What a binder needs to hold the R26 to F35 helix of a CheY receiver domain

The binder here, a 63-residue minibinder, covers one face of the target, which is the response regulator receiver domain protein CheY from Pararhodospirillum photometricum. That face is mostly one helix, running from R26 to F35, plus the loop from K121 to T124 beside it. It is a mixed surface: L27, V28, L32 and F35 are greasy, R26, K34 and K121 are positively charged, and P122 and V123 add a small nonpolar ledge. The binder laid its second helix (roughly positions 27 to 38) along this surface, with support from its second strand and third helix. Nothing below was measured: the structures are computed, and every effect is read from how well a structure prediction model rated the interface.

Target sequence: MHRSTLTLPLCLEALMAQILLVDDVRLVRATLAKFLASVGHEVAQTDSVAAALNHVESHPVHLVITDLWMPEADGRTLIRTLAQRRPRLPVIAITGGSPGITETDSLEVALAAGAVSVLMKPVTRQDLLGAVDQALCSVRESAAR

Starting binder, the first template: SRIVRVSMARIRRLYEEHRRRYGPNGRIFYIYPLLKQLAGDKDYVEMEEENFEELLRLLSQPQ

Predicted structure:
Amino acid sequence: MHRSTLTLPLCLEALMAQILLVDDVRLVRATLAKFLASVGHEVAQTDSVAAALNHVESHPVHLVITDLWMPEADGRTLIRTLAQRRPRLPVIAITGGSPGITETDSLEVALAAGAVSVLMKPVTRQDLLGAVDQALCSVRESAAR
Amino acid sequence: SRIVRVSMARIRRLYEEHRRRYGPNGRIFYIYPLLKQLAGDKDYVEMEEENFEELLRLLSQPQ
Repeated sequence: MHRSTLTLPLCLEALMAQILLVDDVRLVRATLAKFLASVGHEVAQTDSVAAALNHVESHPVHLVITDLWMPEADGRTLIRTLAQRRPRLPVIAITGGSPGITETDSLEVALAAGAVSVLMKPVTRQDLLGAVDQALCSVRESAAR
Repeated sequence: SRIVRVSMARIRRLYEEHRRRYGPNGRIFYIYPLLKQLAGDKDYVEMEEENFEELLRLLSQPQ
């Protein structure tokens, strides 16, 4: 019969990943990176779409987390570009809206661009880590098939 | 980079002054809950000095 250790989903074990975090505010990037590193992830940080795309081309990346609305960068462009170039690379968007754009509209925009999930600001450590685990688990399940 | 300890009481006062002077701001006000989570049960947060300097700049301007 099944042993309890054999019935545990693979995505609940020490799932460590190389994560790219994109946000223009250093303090936000540093804080989110600390949360992710606290459970064993390796985190690279960039502050622009161009730097993020260059990083993905040059390094192994298993997950991208990006702010949607940045003053000098368009997170939608990053998400759409990665969906075209790296369709199996999950992207999580973070948003709280923008002047003239509601939170609901920002959610829809991120999903339409290709994000696998959206975190609404303010981001909690628990919701961040949960979204990351779900995104990584979905990729592993797809690859196993 | 140099690590500084910043009291949560000081951060709270900086945020209240910003709100009083400039009104609410979506971009800057979502950072405060992150800092509270980073502090946990402590009454301070540790951060790189340059990150605190960034916070001071953001809070000293309309956002």

The first mutant carried E to Q at position 54, and on this prediction the edit would make binding weaker than the template's, so the template stayed as it was. Position 54 sits on the binder's third helix. The original E54 packed against V25 and R26 of the target, and its side chain hydrogen-bonded to the backbone of R26 and L27. Q54 kept the packing but held only the R26 bond. Glutamine is also neutral, so a likely reason is the loss of negative charge beside the positive R26.

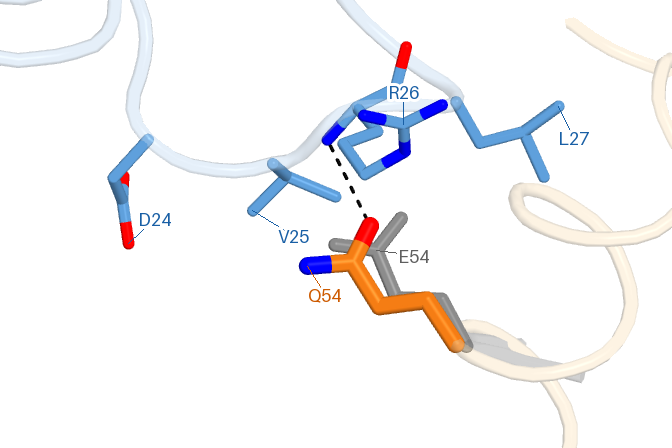
Close-up of E to Q at position 54, with the old side chain in gray, the new one in orange and target residues D24, V25, R26 and L27 in blue. Throughout, dashed lines are the polar contacts of just the one model drawn; the text goes by what most predictions agree on, which may be fewer bonds.

Next came Y to Q at position 30 together with P to Y at position 33, both on the second helix. The pair was predicted to make the binder bind the target better, and it became the new template. Y30 had packed on K121 alone; Q30 reached K121, P122 and V123 and hydrogen-bonded to the backbone of V123. P33 had touched only P122, while Y33 packed on P122 and T124. Some contacts to L27 and V123 elsewhere were lost. Tyrosine's larger surface may have helped at 33, but the two edits weren't separated.

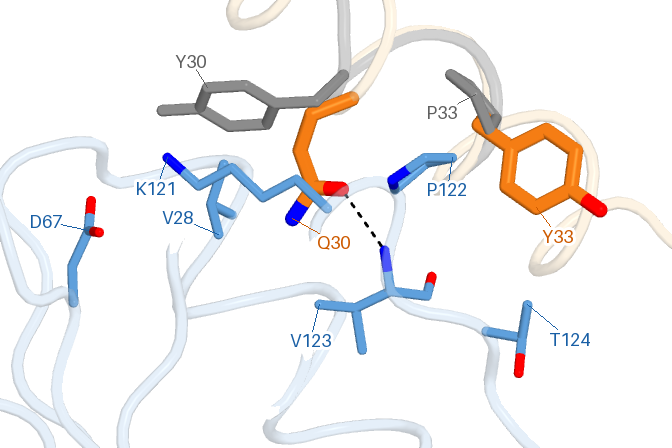
Close-up of Y to Q at position 30 and P to Y at position 33, with target residues V28, D67, K121, P122, V123 and T124.

Then Q to H at position 37, near the end of the second helix. The predicted binding of this mutant was on par with that of the template, which was kept. Q37 had packed on F35 and T124, and its side chain had hydrogen-bonded to the backbone of V123 and R125. H37 kept only the F35 packing. Losing that much without a predicted cost is surprising; new contacts from Q30, I31 and L34 to the target's helix may have made up for it.

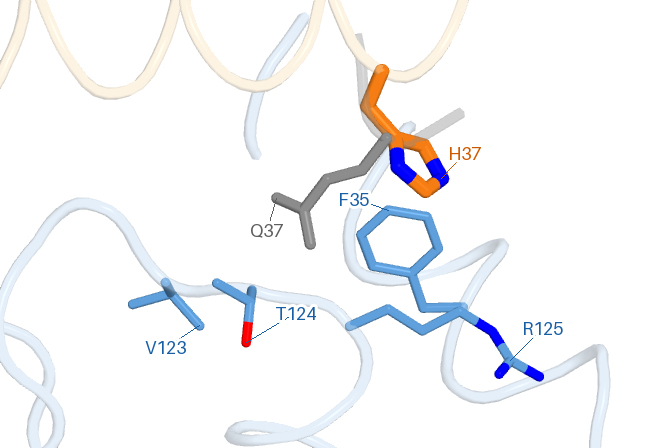
Close-up of Q to H at position 37, with target residues F35, V123, T124 and R125.

The following mutant combined R to W at position 27, Q to L at position 30 and E to V at position 54. Its predicted affinity for the target was far lower than the template's, and it was dropped. In the template R27 made a salt bridge with D24, Q30 worked the K121 to V123 loop, and E54 held R26 and L27. All three edits swapped a polar or charged side chain for a greasy one, which plausibly cost those interactions. The model couldn't place this mutant with any certainty, though, so there are no new contacts to read and no way to split the blame.

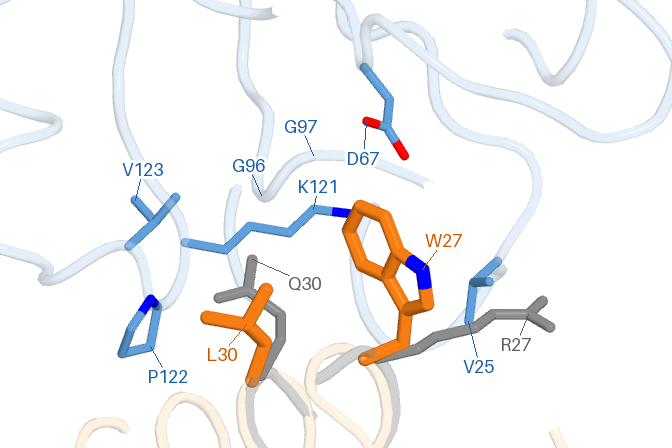
Close-up of R to W at position 27 and Q to L at position 30, the variant laid onto the earlier design's pose, with target residues V25, D67, G96, G97, K121, P122 and V123.

With Q to E at position 37 and L to E at position 58, the mutant was predicted to engage the target much less strongly than the template did, and the template stayed. E37 still packed on F35 and gained R125, but lost T124 and both backbone hydrogen bonds. L58, on the third helix, had only grazed V25, and E58 had no lasting contact at all. An acid near R125 ought to be tolerable on charge alone, so the contacts don't really account for such a large drop.

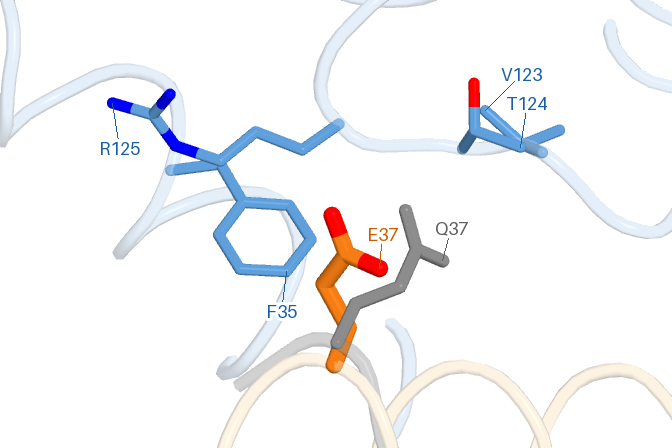
Close-up of Q to E at position 37, with target residues F35, V123, T124 and R125.

Introduce L to Q at position 34 and what you get is a large predicted decline in binding, so the template was unchanged. This was a single edit in the middle of the second helix, which makes it easy to interpret. L34 had packed on V28, T31 and L32 of the target; Q34 kept T31 and L32 but lost V28. The likely reason is polarity: glutamine's amide is a poor match for a greasy patch.

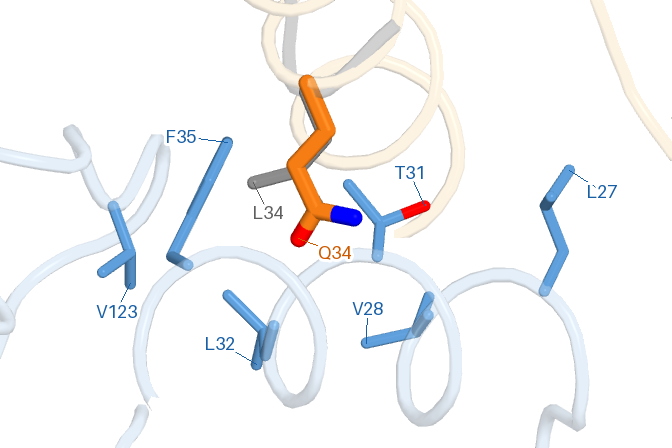
Close-up of L to Q at position 34, with target residues L27, V28, T31, L32, F35 and V123.

The next mutant had Q to Y at position 30, K to V at position 36 and E to D at position 46. On this prediction the three edits together would make binding far stronger, and they all went into the template. Y30 packed on V28 as well as K121, P122 and V123, giving up Q30's hydrogen bond to V123. Position 36, on the second helix, had no lasting target contact before or after. D46, on the second strand, made a backbone hydrogen bond to K34, which E46 had only grazed. An aromatic ring suits the nonpolar V28 and P122, a plausible part of the gain, but the credit is shared.

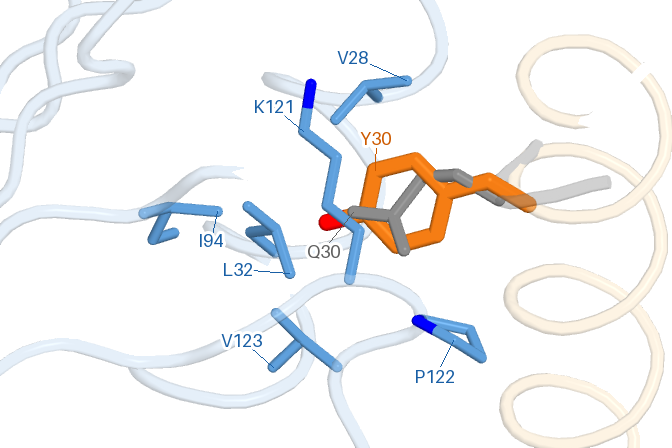
Close-up of Q to Y at position 30, with target residues V28, L32, I94, K121, P122 and V123.

After that came R to N at position 27, I to L at position 31 and L to W at position 38. These edits were predicted to make the binder bind the target worse, and none was kept. N27 brushed K121 where R27 had brushed V25, and L31 packed on L27 just as I31 had. W38 held on to T31 and K34 but lost F35, and the backbone hydrogen bond from D46 to K34 disappeared too. Tryptophan's bulk may have been awkward at 38, though the trio can't be untangled.

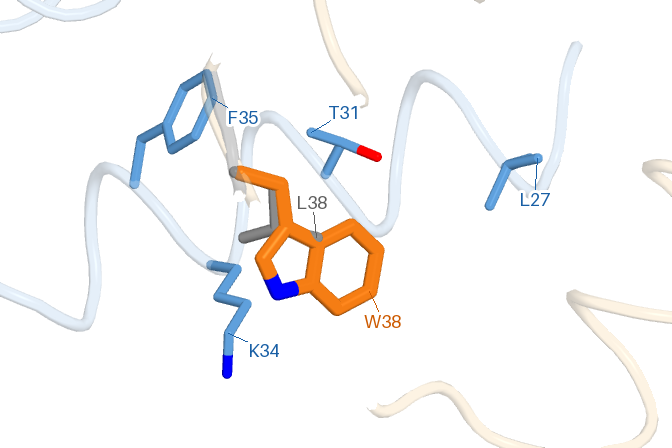
Close-up of L to W at position 38, with target residues L27, T31, K34 and F35.

L to I at position 38 and N to K at position 51 were tried together, and the predicted binding of this mutant was far weaker than that of the template, which stayed. L38 had packed on T31, K34 and F35. N51, on the third helix, had packed on R26 and L27. A lysine there would put positive charge next to the positive R26, a likely source of trouble. No reliable pose came out for the mutant, so this rests on the template's contacts alone.

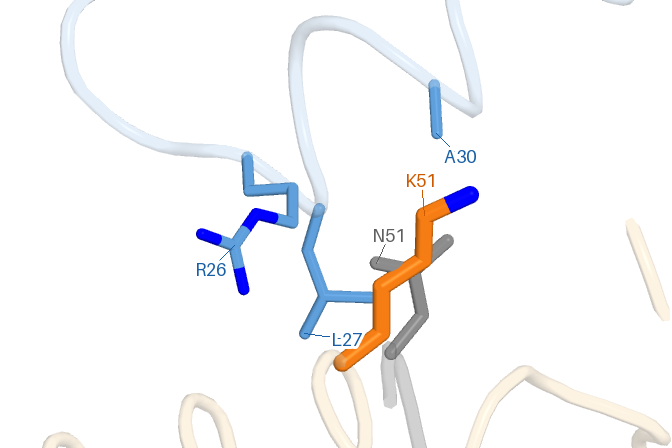
Close-up of N to K at position 51, with target residues R26, L27 and A30.

Another pair on the second helix was F to L at position 29 and L to R at position 35. Predicted affinity was far lower than the template's, and neither edit was carried forward. F29 had packed on P122 and L35 on L27. Arginine at 35 would set a charged group against a greasy leucine, which probably hurt. Here too the model gave no pose worth trusting, so the share due to each edit is unknown.

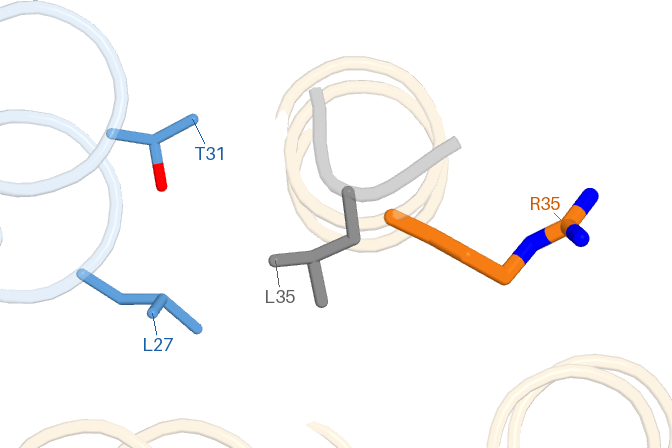
Close-up of L to R at position 35, the variant laid onto the earlier design's pose, with target residues L27 and T31.

In the mutant with R to K at position 27, Y to W at position 30 and L to A at position 34, the binder was predicted to engage the target much less strongly than the template did, and the template held. K27 grazed V25 as R27 had. W30 kept all of Y30's contacts and added L32. A34 was left with T31 only, losing V28 and F35. Alanine offers much less nonpolar surface than leucine, so the shortfall at 34 is a reasonable suspect, though not an isolated one.

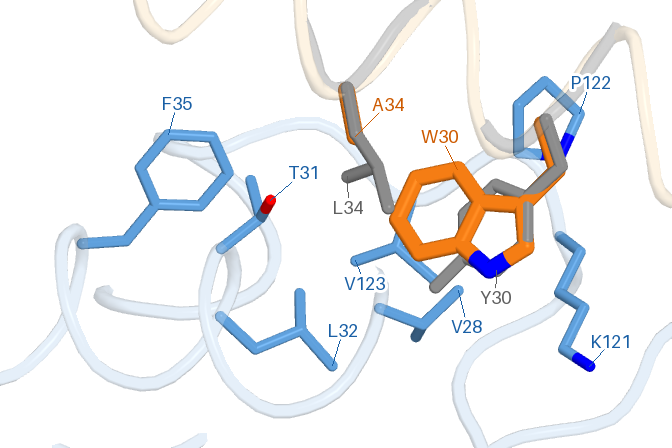
Close-up of Y to W at position 30 and L to A at position 34, with target residues V28, T31, L32, F35, K121, P122 and V123.

Introduce Y to F at position 33, Q to G at position 37 and E to Q at position 54 together, and what you get is a large predicted decline in binding; the template was unchanged. F33 packed on P122 and T124 exactly as Y33 had. G37 merely grazed F35, with the side-chain hydrogen bonds to V123 and R125 gone. Q54 hydrogen-bonded to the backbone of R26 and L27 but couldn't keep E54's salt bridge with R26. Glycine has no side chain to offer and glutamine no charge, so both may have contributed.

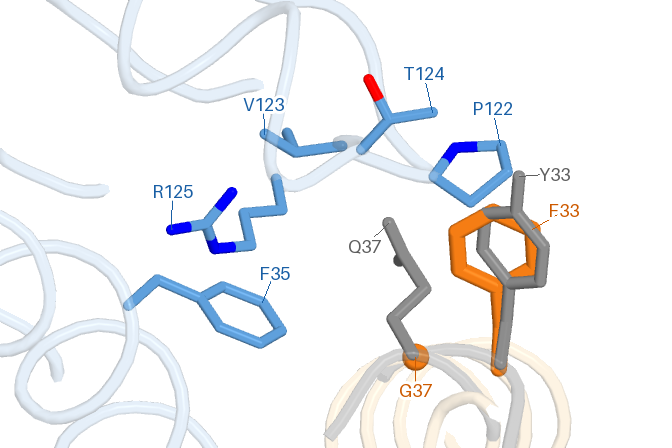
Close-up of Y to F at position 33 and Q to G at position 37, with target residues F35, P122, V123, T124 and R125.

Then D to E at position 46, on its own. On this prediction the edit would make binding no different, and the template kept D46. Both residues made the same backbone hydrogen bond to K34, and the only change was the loss of L34's packing on F35. Since the binder's backbone makes that bond, the length of the acid side chain probably matters little. It also suggests that the earlier E to D edit here added little to the gain it came with.

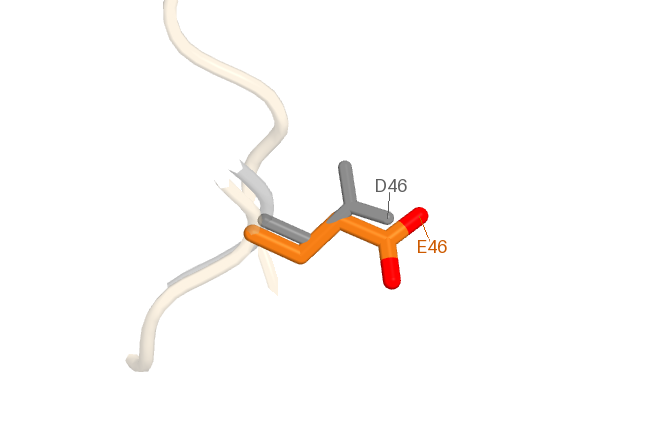
Close-up of D to E at position 46, with no target residue close enough to be drawn.

N to D at position 51 was also tested alone, and it was predicted to make the binder bind the target no differently, so N51 stayed. D51 formed a salt bridge with R26 and still packed on L27, where N51 had packed on both. The opposite charge fits R26, yet it brought no predicted gain, and the contacts don't say why.

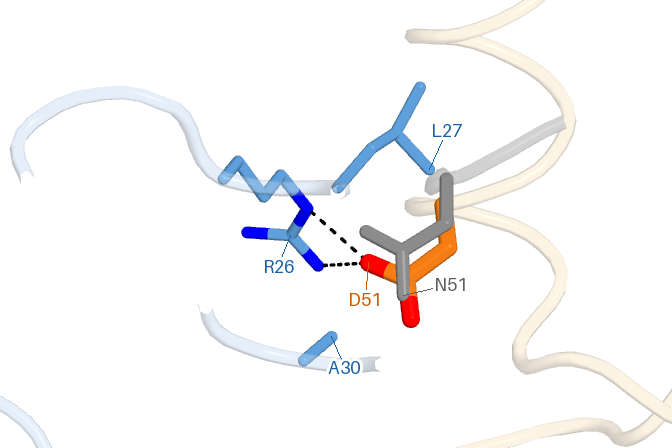
Close-up of N to D at position 51, with target residues R26, L27 and A30.

The next single edit was R to A at position 27, at the start of the second helix. The predicted binding of this mutant was stronger than that of the template, and A27 was carried forward. R27 had only grazed V25, and A27 had no lasting contact with the target. Elsewhere L34 picked up L32 and E54 picked up L27, while N51 lost R26. Perhaps a long charged side chain was simply doing nothing useful there, but the contacts explain the gain only loosely.

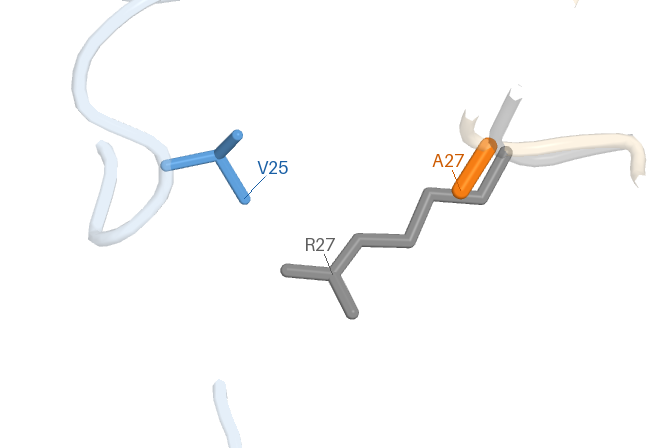
Close-up of R to A at position 27, with target residue V25.

Q to L at position 37, D to N at position 46 and E to Y at position 54 came next, with a predicted affinity far lower than the template's; all three were discarded. L37 kept the packing on F35 and T124 but lost the hydrogen bonds to V123 and R125. N46 made a backbone hydrogen bond to K34, and Y54 packed on R26 and L27. Histidine at 37 had lost those same bonds at no predicted cost, so they can't be the whole story. Removing the acid at 54 may have counted as well.

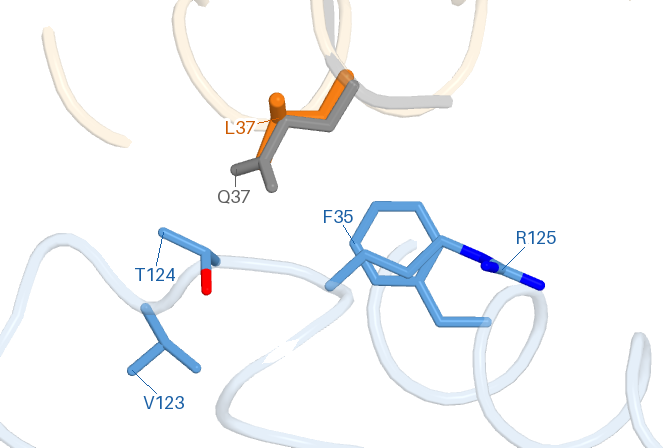
Close-up of Q to L at position 37, with target residues F35, V123, T124 and R125.

The mutant with Y to E at position 30, Q to G at position 37 and E to K at position 50 was predicted to engage the target much less strongly than the template did, so the template stood. E30 made a salt bridge with K121 but lost Y30's packing on V28, P122 and V123. G37 touched nothing steadily, and neither did K50 on the third helix, where E50 had grazed R26. One well-matched charge probably didn't repay the lost nonpolar contact, but the whole binder also shifted, which blurs any comparison.

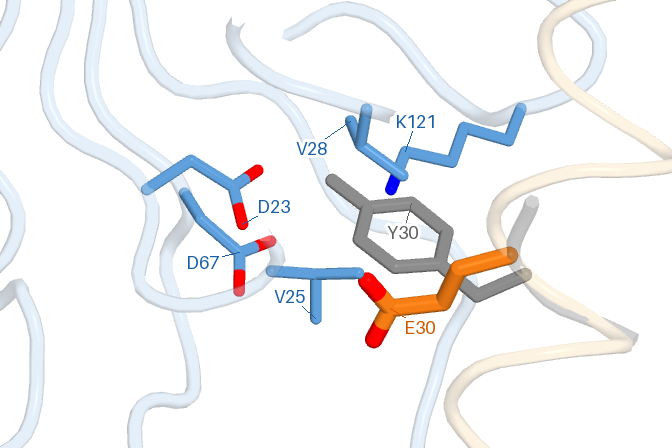
Close-up of Y to E at position 30, the old binder laid onto the new pose, with target residues D23, V25, V28, D67 and K121.

Introduce F to Y at position 29, Y to F at position 33 and L to F at position 34, and what you get is a large predicted decline in binding, with the template retained. Y29 lost F29's packing on P122. F33 matched Y33's contacts, and F34 kept all of L34's and added V123. Y30, L38 and E54 each lost a contact. More local packing at 34 clearly didn't rescue the mutant; phenylalanine's extra bulk may have disturbed its neighbors, but that is a guess.

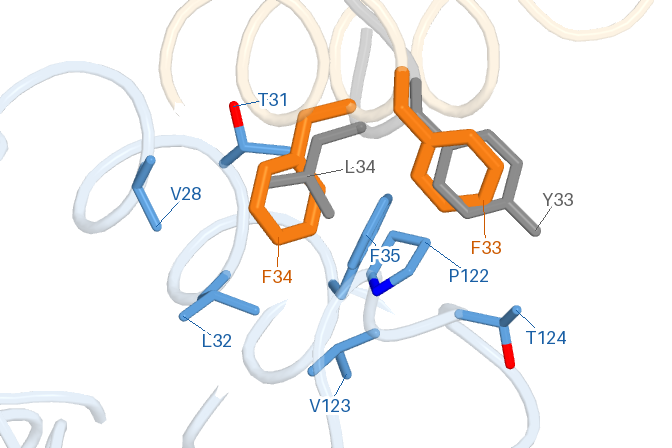
Close-up of L to F at position 34 and Y to F at position 33, with target residues V28, T31, L32, F35, P122, V123 and T124.

E to I at position 48, on the second strand, was made alone. On this prediction it would make binding far weaker, and E48 was kept. E48 had formed a salt bridge with K34 of the target, and isoleucine has no charge to offer in return, which is the likely reason. The mutant's own pose was too uncertain to read.

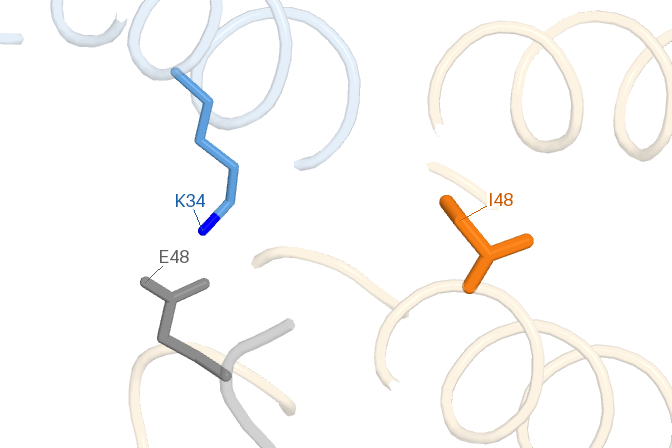
Close-up of E to I at position 48, the variant laid onto the earlier design's pose, with target residue K34.

That left the template with A27 as the best design overall, predicted to bind far better than the start. It differs from the starting binder by R to A at 27, P to Y at 33, K to V at 36 and E to D at 46; position 30 went to Q and came back to Y.

Best design: SRIVRVSMARIRRLYEEHRRRYGPNGAIFYIYYLLVQLAGDKDYVDMEEENFEELLRLLSQPQ

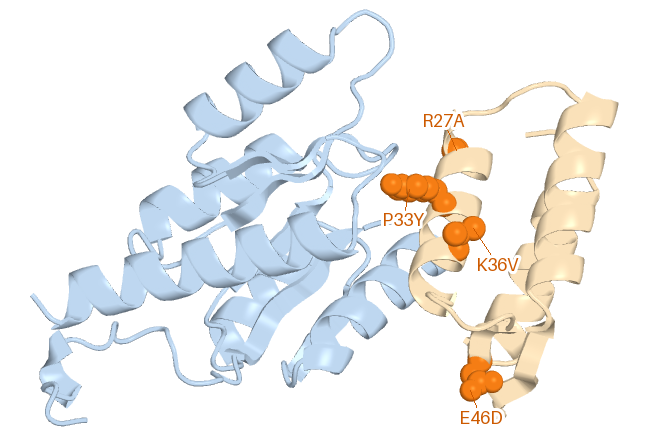
The whole final complex, with the target in pale blue, the binder in pale orange and the side chains that differ from the start as orange spheres.

So what does this target want from a binder? The predictions favor a mostly nonpolar second helix. Position 34 is the clearest case: leucine sits against V28, T31, L32 and F35, and glutamine alone was enough for a large predicted loss. Alanine and phenylalanine there also went with large losses, though in company. Leucine at 35 and 38, and phenylalanine at 29 against P122, look worth keeping, but their replacements were only tried in combinations.

Facing the K121 to T124 loop, the predictions favor tyrosine at 30 and 33. Both arrived with other edits, so their individual worth isn't settled. Glutamine at 37 is a sound default and histidine looked equivalent, while glutamate, glycine and leucine appeared only in mutants that fell badly.

The positive residues call for acids in the right places. Glutamate at 48, opposite K34, has strong support from a single edit, and glutamate at 54, near R26, has support from another. Position 46 accepts aspartate or glutamate, and 51 accepts asparagine or aspartate; lysine at 51 is best avoided, with the caveat that it was never tested alone. At 27, small alanine was predicted to beat arginine. Valine at 36 touches nothing on the target, and its effect was never isolated.

In short, the predictions favor keeping the center of the helix greasy, matching K34 and R26 with acids, and not counting on one extra contact to carry a design: several mutants gained one and were still predicted to bind far worse.